Designing a minibinder for a Rhodospirillales PAS domain protein

This site poses a problem of mixed chemistry. Leucines, phenylalanines and prolines offer nonpolar surface, but among them lie basic side chains and exposed backbone. A binder must cover the greasy parts while compensating any polar group it takes away from water. The target is a PAS domain-containing protein from Rhodospirillales, and the binder is a helical minibinder of 73 residues. All structures and binding effects here are computed, and none is measured in a laboratory.

Target sequence: MIGEQPKGGIYNIDGDHPCEREHLLIDLAYDSSRFKDILSLWTSLRTENALPTKSDFSPHAFNRSALPYLILIDVEHDPLRFRYRLTGTMAESIQNANLTGHYVDDQEPIKLRDLLQTDLEELVRSKTPQHVRLTFTNIAGYPRRLQILRLPLSKNDQESPGEVDHILVVVQFESGE

Starting binder: MTMAEKREELYEIYDLMTAGEATDEQIERFKELALEILAVYLSEEELEEYRQAFADDDYDPGNIEVLVRYYED

The starting binder works mainly through its fourth helix, where N63, V66, L67, R69, Y70 and Y71 meet the target. From the third helix, E46 and Y50 rest against target H60, and E49 pairs with target R64. Mutations always refer to the binder. Each design is built on, and compared with, the best so far, called the incumbent.

Consider N63E/Y70F, which is predicted to leave binding about where it was. E63 adds a salt bridge to target R64, but binder E49 loses its own. F70, lacking a hydroxyl, gives up the tyrosine's hydrogen bonds to the backbone of target K54 and F57, and trades contact with target P59 for L72. Gains and losses may cancel, and the starting design remains the incumbent.

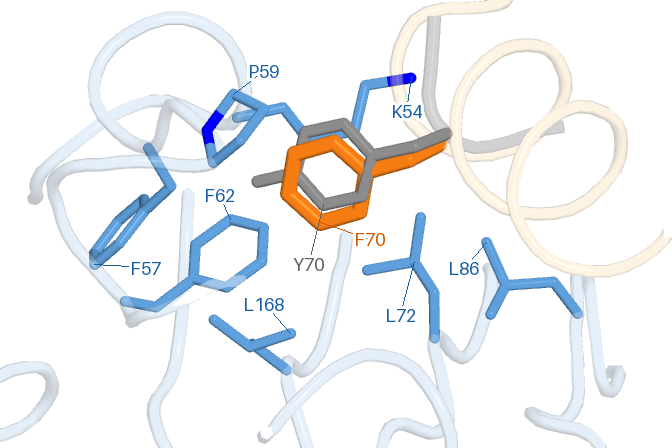
Y70F is shown with the old side chain in gray, the new one in orange, and target residues including K54, F57, L72 and L86 in blue. Throughout, dashed lines are the polar contacts of just the one model drawn; the text follows the consensus of the predictions, so the two can differ.

For V40P/Y70Q, the predicted effect on binding is strongly unfavorable. No reliable bound arrangement emerges, so there are no new contacts to read. V40, in the second helix, has no steady hold on the target, whereas Y70 lies against target K54, F57, P59 and L86. Replacing that ring with a polar amide is a likely cause, though the proline is not tested separately.

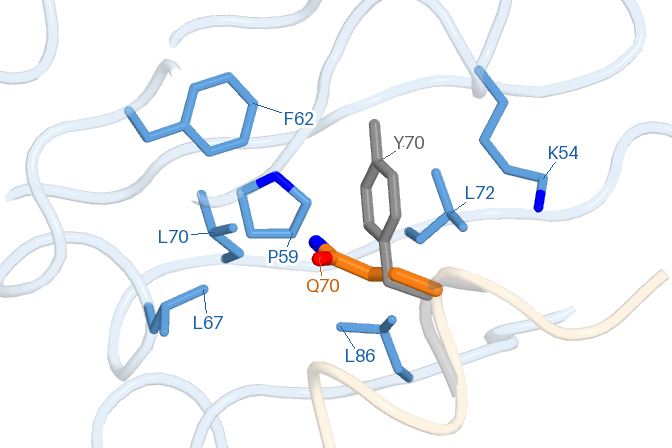
Y70Q is laid onto the earlier design's pose, near target K54, P59, L72 and L86.

Once E46K/E65D/Y71F/E72F is in the sequence, affinity is expected to be far lower. Again the placement is uncertain. In the incumbent, E46 meets target H60, Y71 hydrogen bonds to target S58, and E72 lies against target R85, while E65 has no steady partner. Removing acids beside a basic surface could be costly, but no single mutation can be blamed.

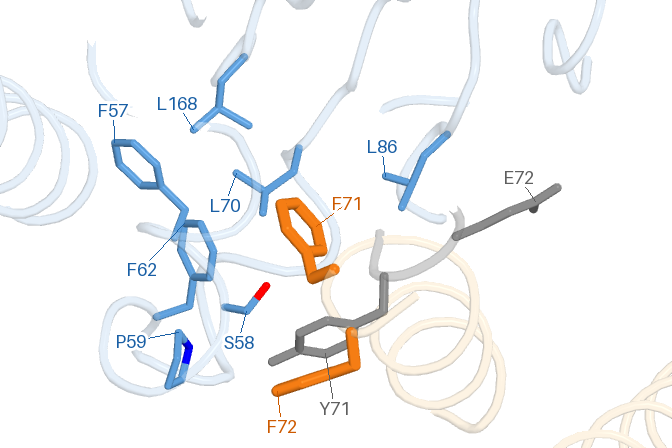
Y71F and E72F are shown with target F57, S58, P59 and L86.

The modelled interface after N63V/V66T is plausibly less stable. V63 keeps the contact with target L67 and adds P68. V66 sits against target L86, but the similarly sized T66 only grazes target L67, L86 and G88. Its hydroxyl may be a poor match for this leucine surface.

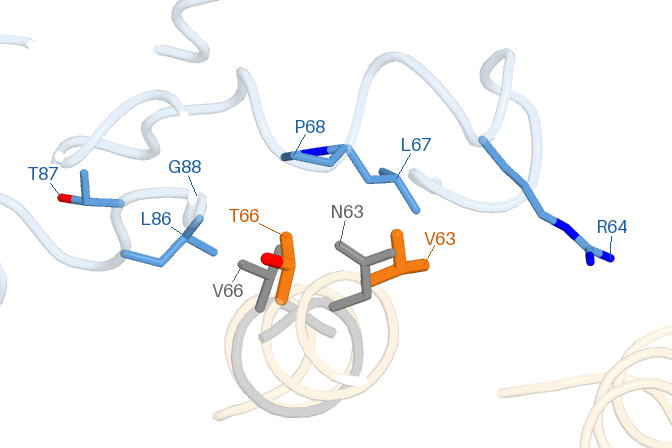
V66T and N63V are shown with target L67, P68, L86 and G88.

If we introduce V66Y/L67Y/Y70D, the prediction is much looser binding. The binder finds no dependable position. These mutations rewrite the middle of the fourth helix, putting bulky rings where V66 meets target L86 and binder L67 meets target P59 and L67, and a charge where Y70 covers nonpolar surface. Crowding and charge burial are both reasonable suspects.

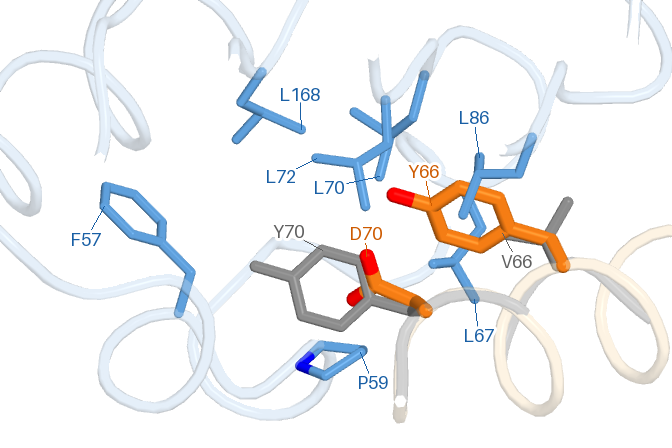
Y70D and V66Y are laid onto the earlier design's pose, near target F57, P59, L67 and L86.

Carrying Y70F/Y71F, the computed complex appears more stable than the incumbent. F70 keeps its backbone hydrogen bond to target K54 and its contacts with K54, F57, P59 and L86, and it reaches L72. F71 loses the hydrogen bond to target S58 but stays against P59. The hydroxyl bonds may not have repaid the cost of leaving water. The pair shares the credit, and this design becomes the incumbent.

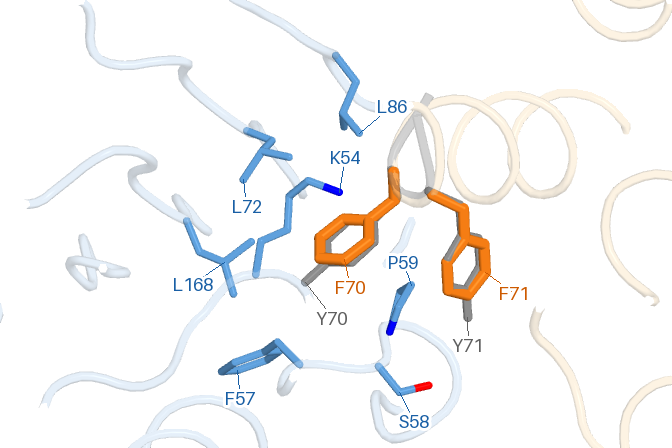
Y70F and Y71F are shown with target K54, F57, S58, P59, L72 and L86.

Consider E21S/E45D/N63E, which tends to worsen predicted binding. Positions 21, in a loop, and 45, in the third helix, have no steady target contact before or after. E63 bridges to target R64 and stays on target L67, but loses the contact with P68 that N63 makes in the incumbent. A new salt bridge does not guarantee a gain.

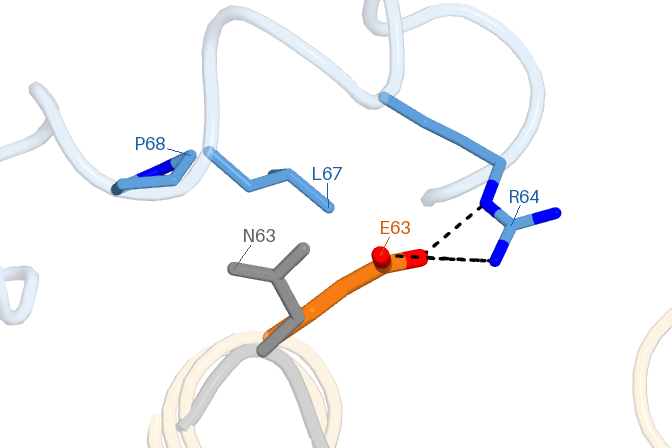
N63E is shown with target R64, L67 and P68.

The computed effect of E46Q/N63E on binding is unfavorable. Q46 adds a hydrogen bond to target H60. E63 again gains target R64 and leaves P68, while binder E49 loses its bridge to R64. The glutamates may be competing for the arginine, making this an exchange of partners with little to gain.

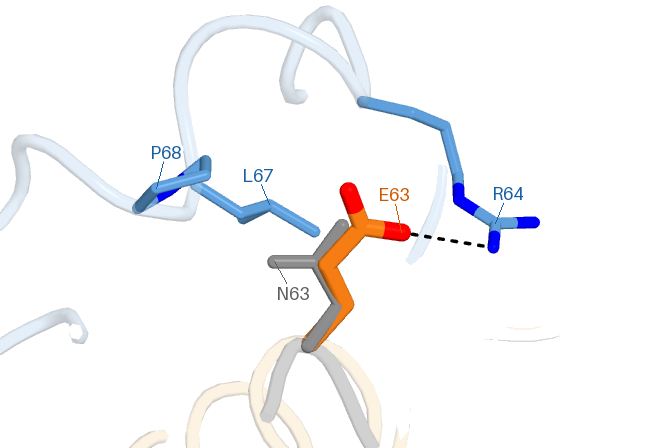
N63E is shown beside target R64, L67 and P68.

Once E21S/N63E is in place, affinity is predicted to be lower. S21 stays clear of the target, and E63 makes the same trade of target P68 for R64. Binder V66 gains contact with target L67, and binder R69 a backbone hydrogen bond to target R85, so the contacts do not readily explain the decline.

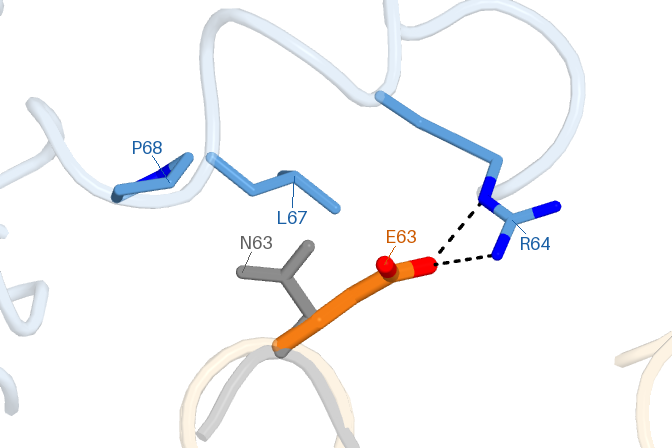
Target R64, L67 and P68 are drawn around N63E.

After Y59W/N63E, the modelled interface is plausibly less stable. W59, in the loop before the fourth helix, just brushes target R64, where the tyrosine has no steady contact. E63 pairs with that arginine and binder E49 lets go. On this incumbent, N63E is common to several setbacks, perhaps because its bridge does not make up for leaving target P68.

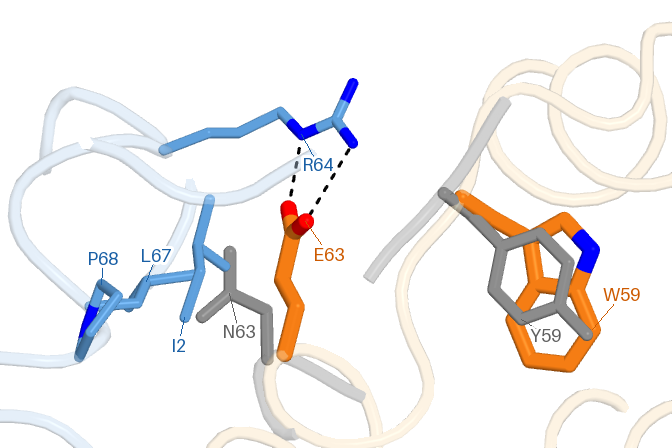
N63E and Y59W are shown with target R64, L67 and P68.

If we introduce G62S/F70Y/F71D/D73R, we expect looser binding. S62 settles against target T89, Y70 restores the hydroxyl bonds to the backbone of target K54 and F57, and R73 makes a backbone hydrogen bond to target R85. D71 bonds to target H60 but abandons P59, and binder E46 leaves H60. The added polar contacts may be worth less than a ring covering the proline.

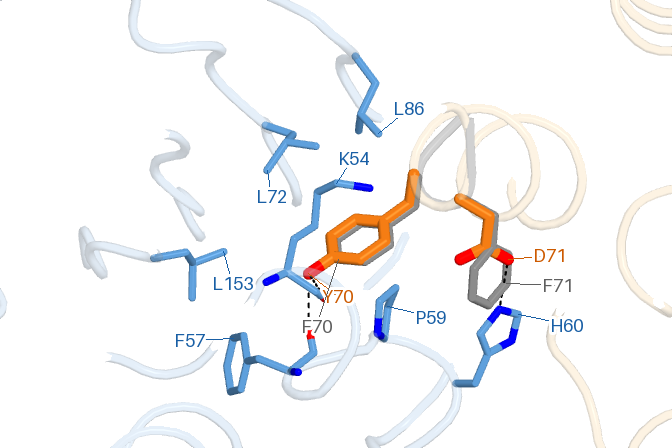
F70Y and F71D are shown with target K54, F57, P59 and H60.

Carrying A4S/R7Y/E46Q, the predicted complex appears more stable than the incumbent. Positions 4 and 7, in the first helix, make no steady target contact either way. Q46 adds a hydrogen bond to target H60, for which an amide can be donor or acceptor. Binder R69 gains a backbone bond to target R85, while binder E49 loses R64. Because E46Q also appeared in a setback with N63E, it cannot take sole credit. All three mutations carry forward.

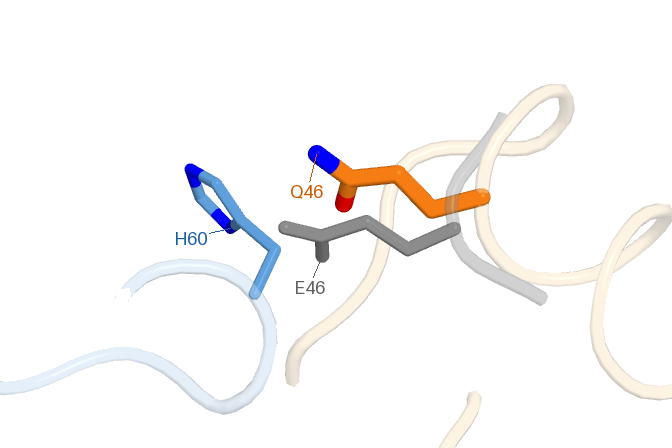
E46Q is shown with target H60.

Consider I27R/V40P/Y59W/N63E, which tends to improve computed binding. R27 and P40, in the second helix, have no steady target contact, and W59 only skims target R64. E63 leaves target P68 but now lies along R64 as well as bridging to it. Binder D58 also engages R64, through a salt bridge and a backbone hydrogen bond. Since Y59W/N63E fared worse earlier, its value seems to depend on context, perhaps on how the other mutations position this loop. This design is the new incumbent.

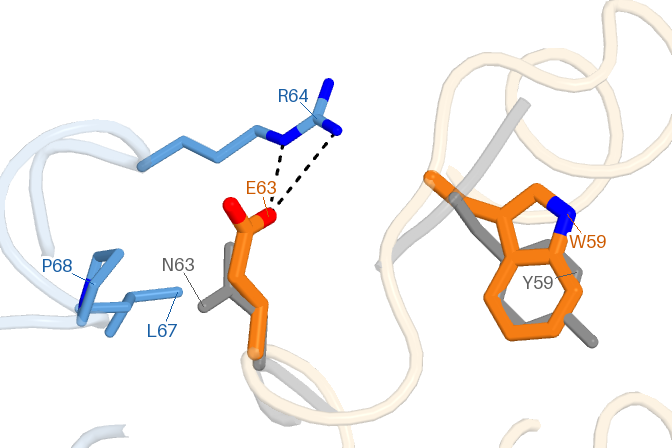
N63E and Y59W are drawn beside target R64, L67 and P68.

For E21S/F54M, the predicted effect on binding is essentially null. Neither the loop position 21 nor position 54 in the third helix holds the target, before or after, which fits the outcome. The incumbent stays.

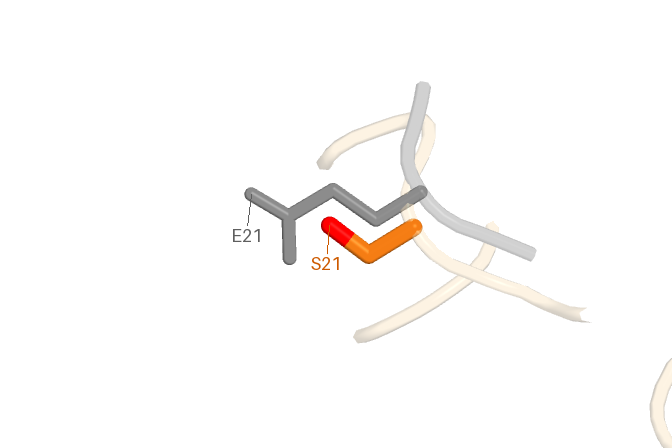
E21S is shown with no target residue close enough to be drawn.

Once Y50F/D58M/L67I/R69M is in the sequence, modelled affinity is far lower. F50 gains contact with target P59 and H60, and I67 keeps the leucine's partners. M58 and M69 preserve their backbone hydrogen bonds, but M58 cannot form the salt bridge to target R64, and M69 loses target T100. The missing charge at 58 is a plausible, though not isolated, cause.

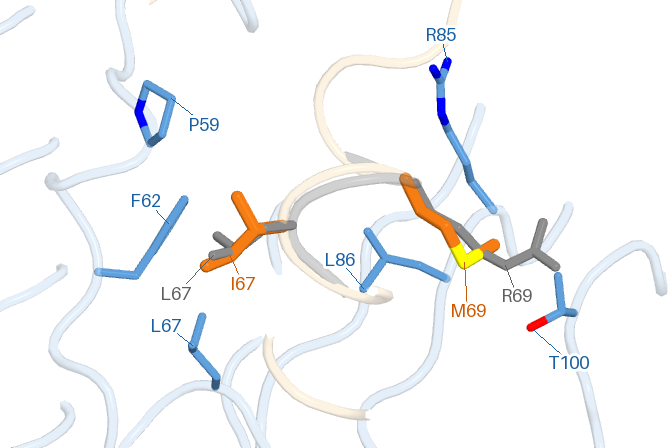
R69M and L67I are shown with target P59, L67, R85, L86 and T100.

The computed interface after L67F/F71Y is plausibly much less stable. F67 keeps target P59 and L67 and extends to H60. Y71 only grazes target S58, P59 and H60, whereas F71 lies firmly against F57, S58 and P59. Binder Y41 and L42 lose target P59, and D58 loses its backbone bond to target R64. The added bulk may shift the binder out of its close fit.

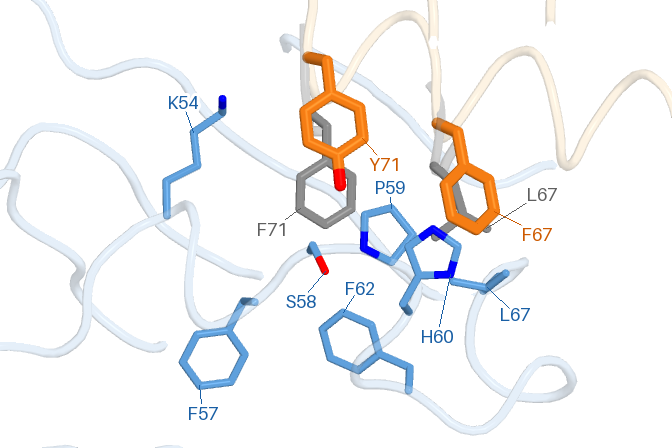
F71Y and L67F are shown with target F57, S58, P59, H60 and L67.

If we introduce Y14G/Y41W/D58I, predicted binding is far looser. G14 gives up a faint contact with target T89, and glycine may also weaken the first helix. W41 loses the tyrosine's hold on target P59. I58 keeps the backbone bond to target R64 but not the salt bridge, echoing D58M, although again other mutations may share the blame.

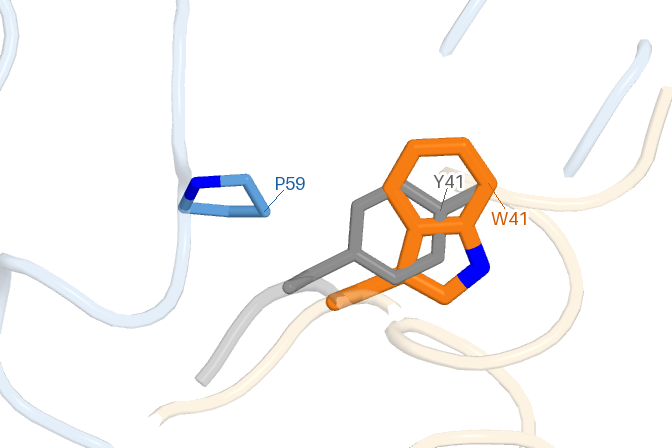
Y41W is shown with target P59.

The best design overall is the one reached with I27R/V40P/Y59W/N63E, which also inherits Y70F/Y71F and A4S/R7Y/E46Q. It is predicted to bind far better than the starting design, with a confidently modelled interface.

Final binder: MTMSEKYEELYEIYDLMTAGEATDEQRERFKELALEILAPYLSEEQLEEYRQAFADDDWDPGEIEVLVRFFED

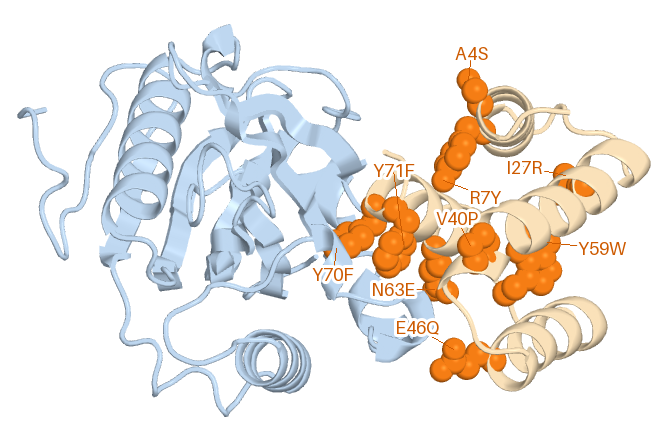
The whole final complex is shown with the target in pale blue, the binder in pale orange, and side chains that differ from the start as orange spheres.

The predictions favor a closely fitted nonpolar core on the binder's fourth helix. Phenylalanine at 70 covers target K54, F57, F62, L72 and L86, and phenylalanine at 71 covers target F57, S58 and P59. Compact aliphatic residues suit the neighboring positions, with valine at 66 against target L86 and leucine at 67 against target P59 and L67. Binder Y41 and L42 complete the cover over P59.

Around that core, the predictions favor aspartate at 58 for target R64, joined by glutamate at 63 only in the context where both engage it. Glutamine suits 46 beside target H60, and arginine at 69 reaches target L86 and T100, while the backbone at 69 and 72 bonds to target R85. They disfavor designs with small polar or charged residues at 70 or 71, a hydroxyl at 66, larger rings at 41, 66 or 67, or a nonpolar residue at 58. Because every mutation here comes with others, these preferences are inferences from combinations.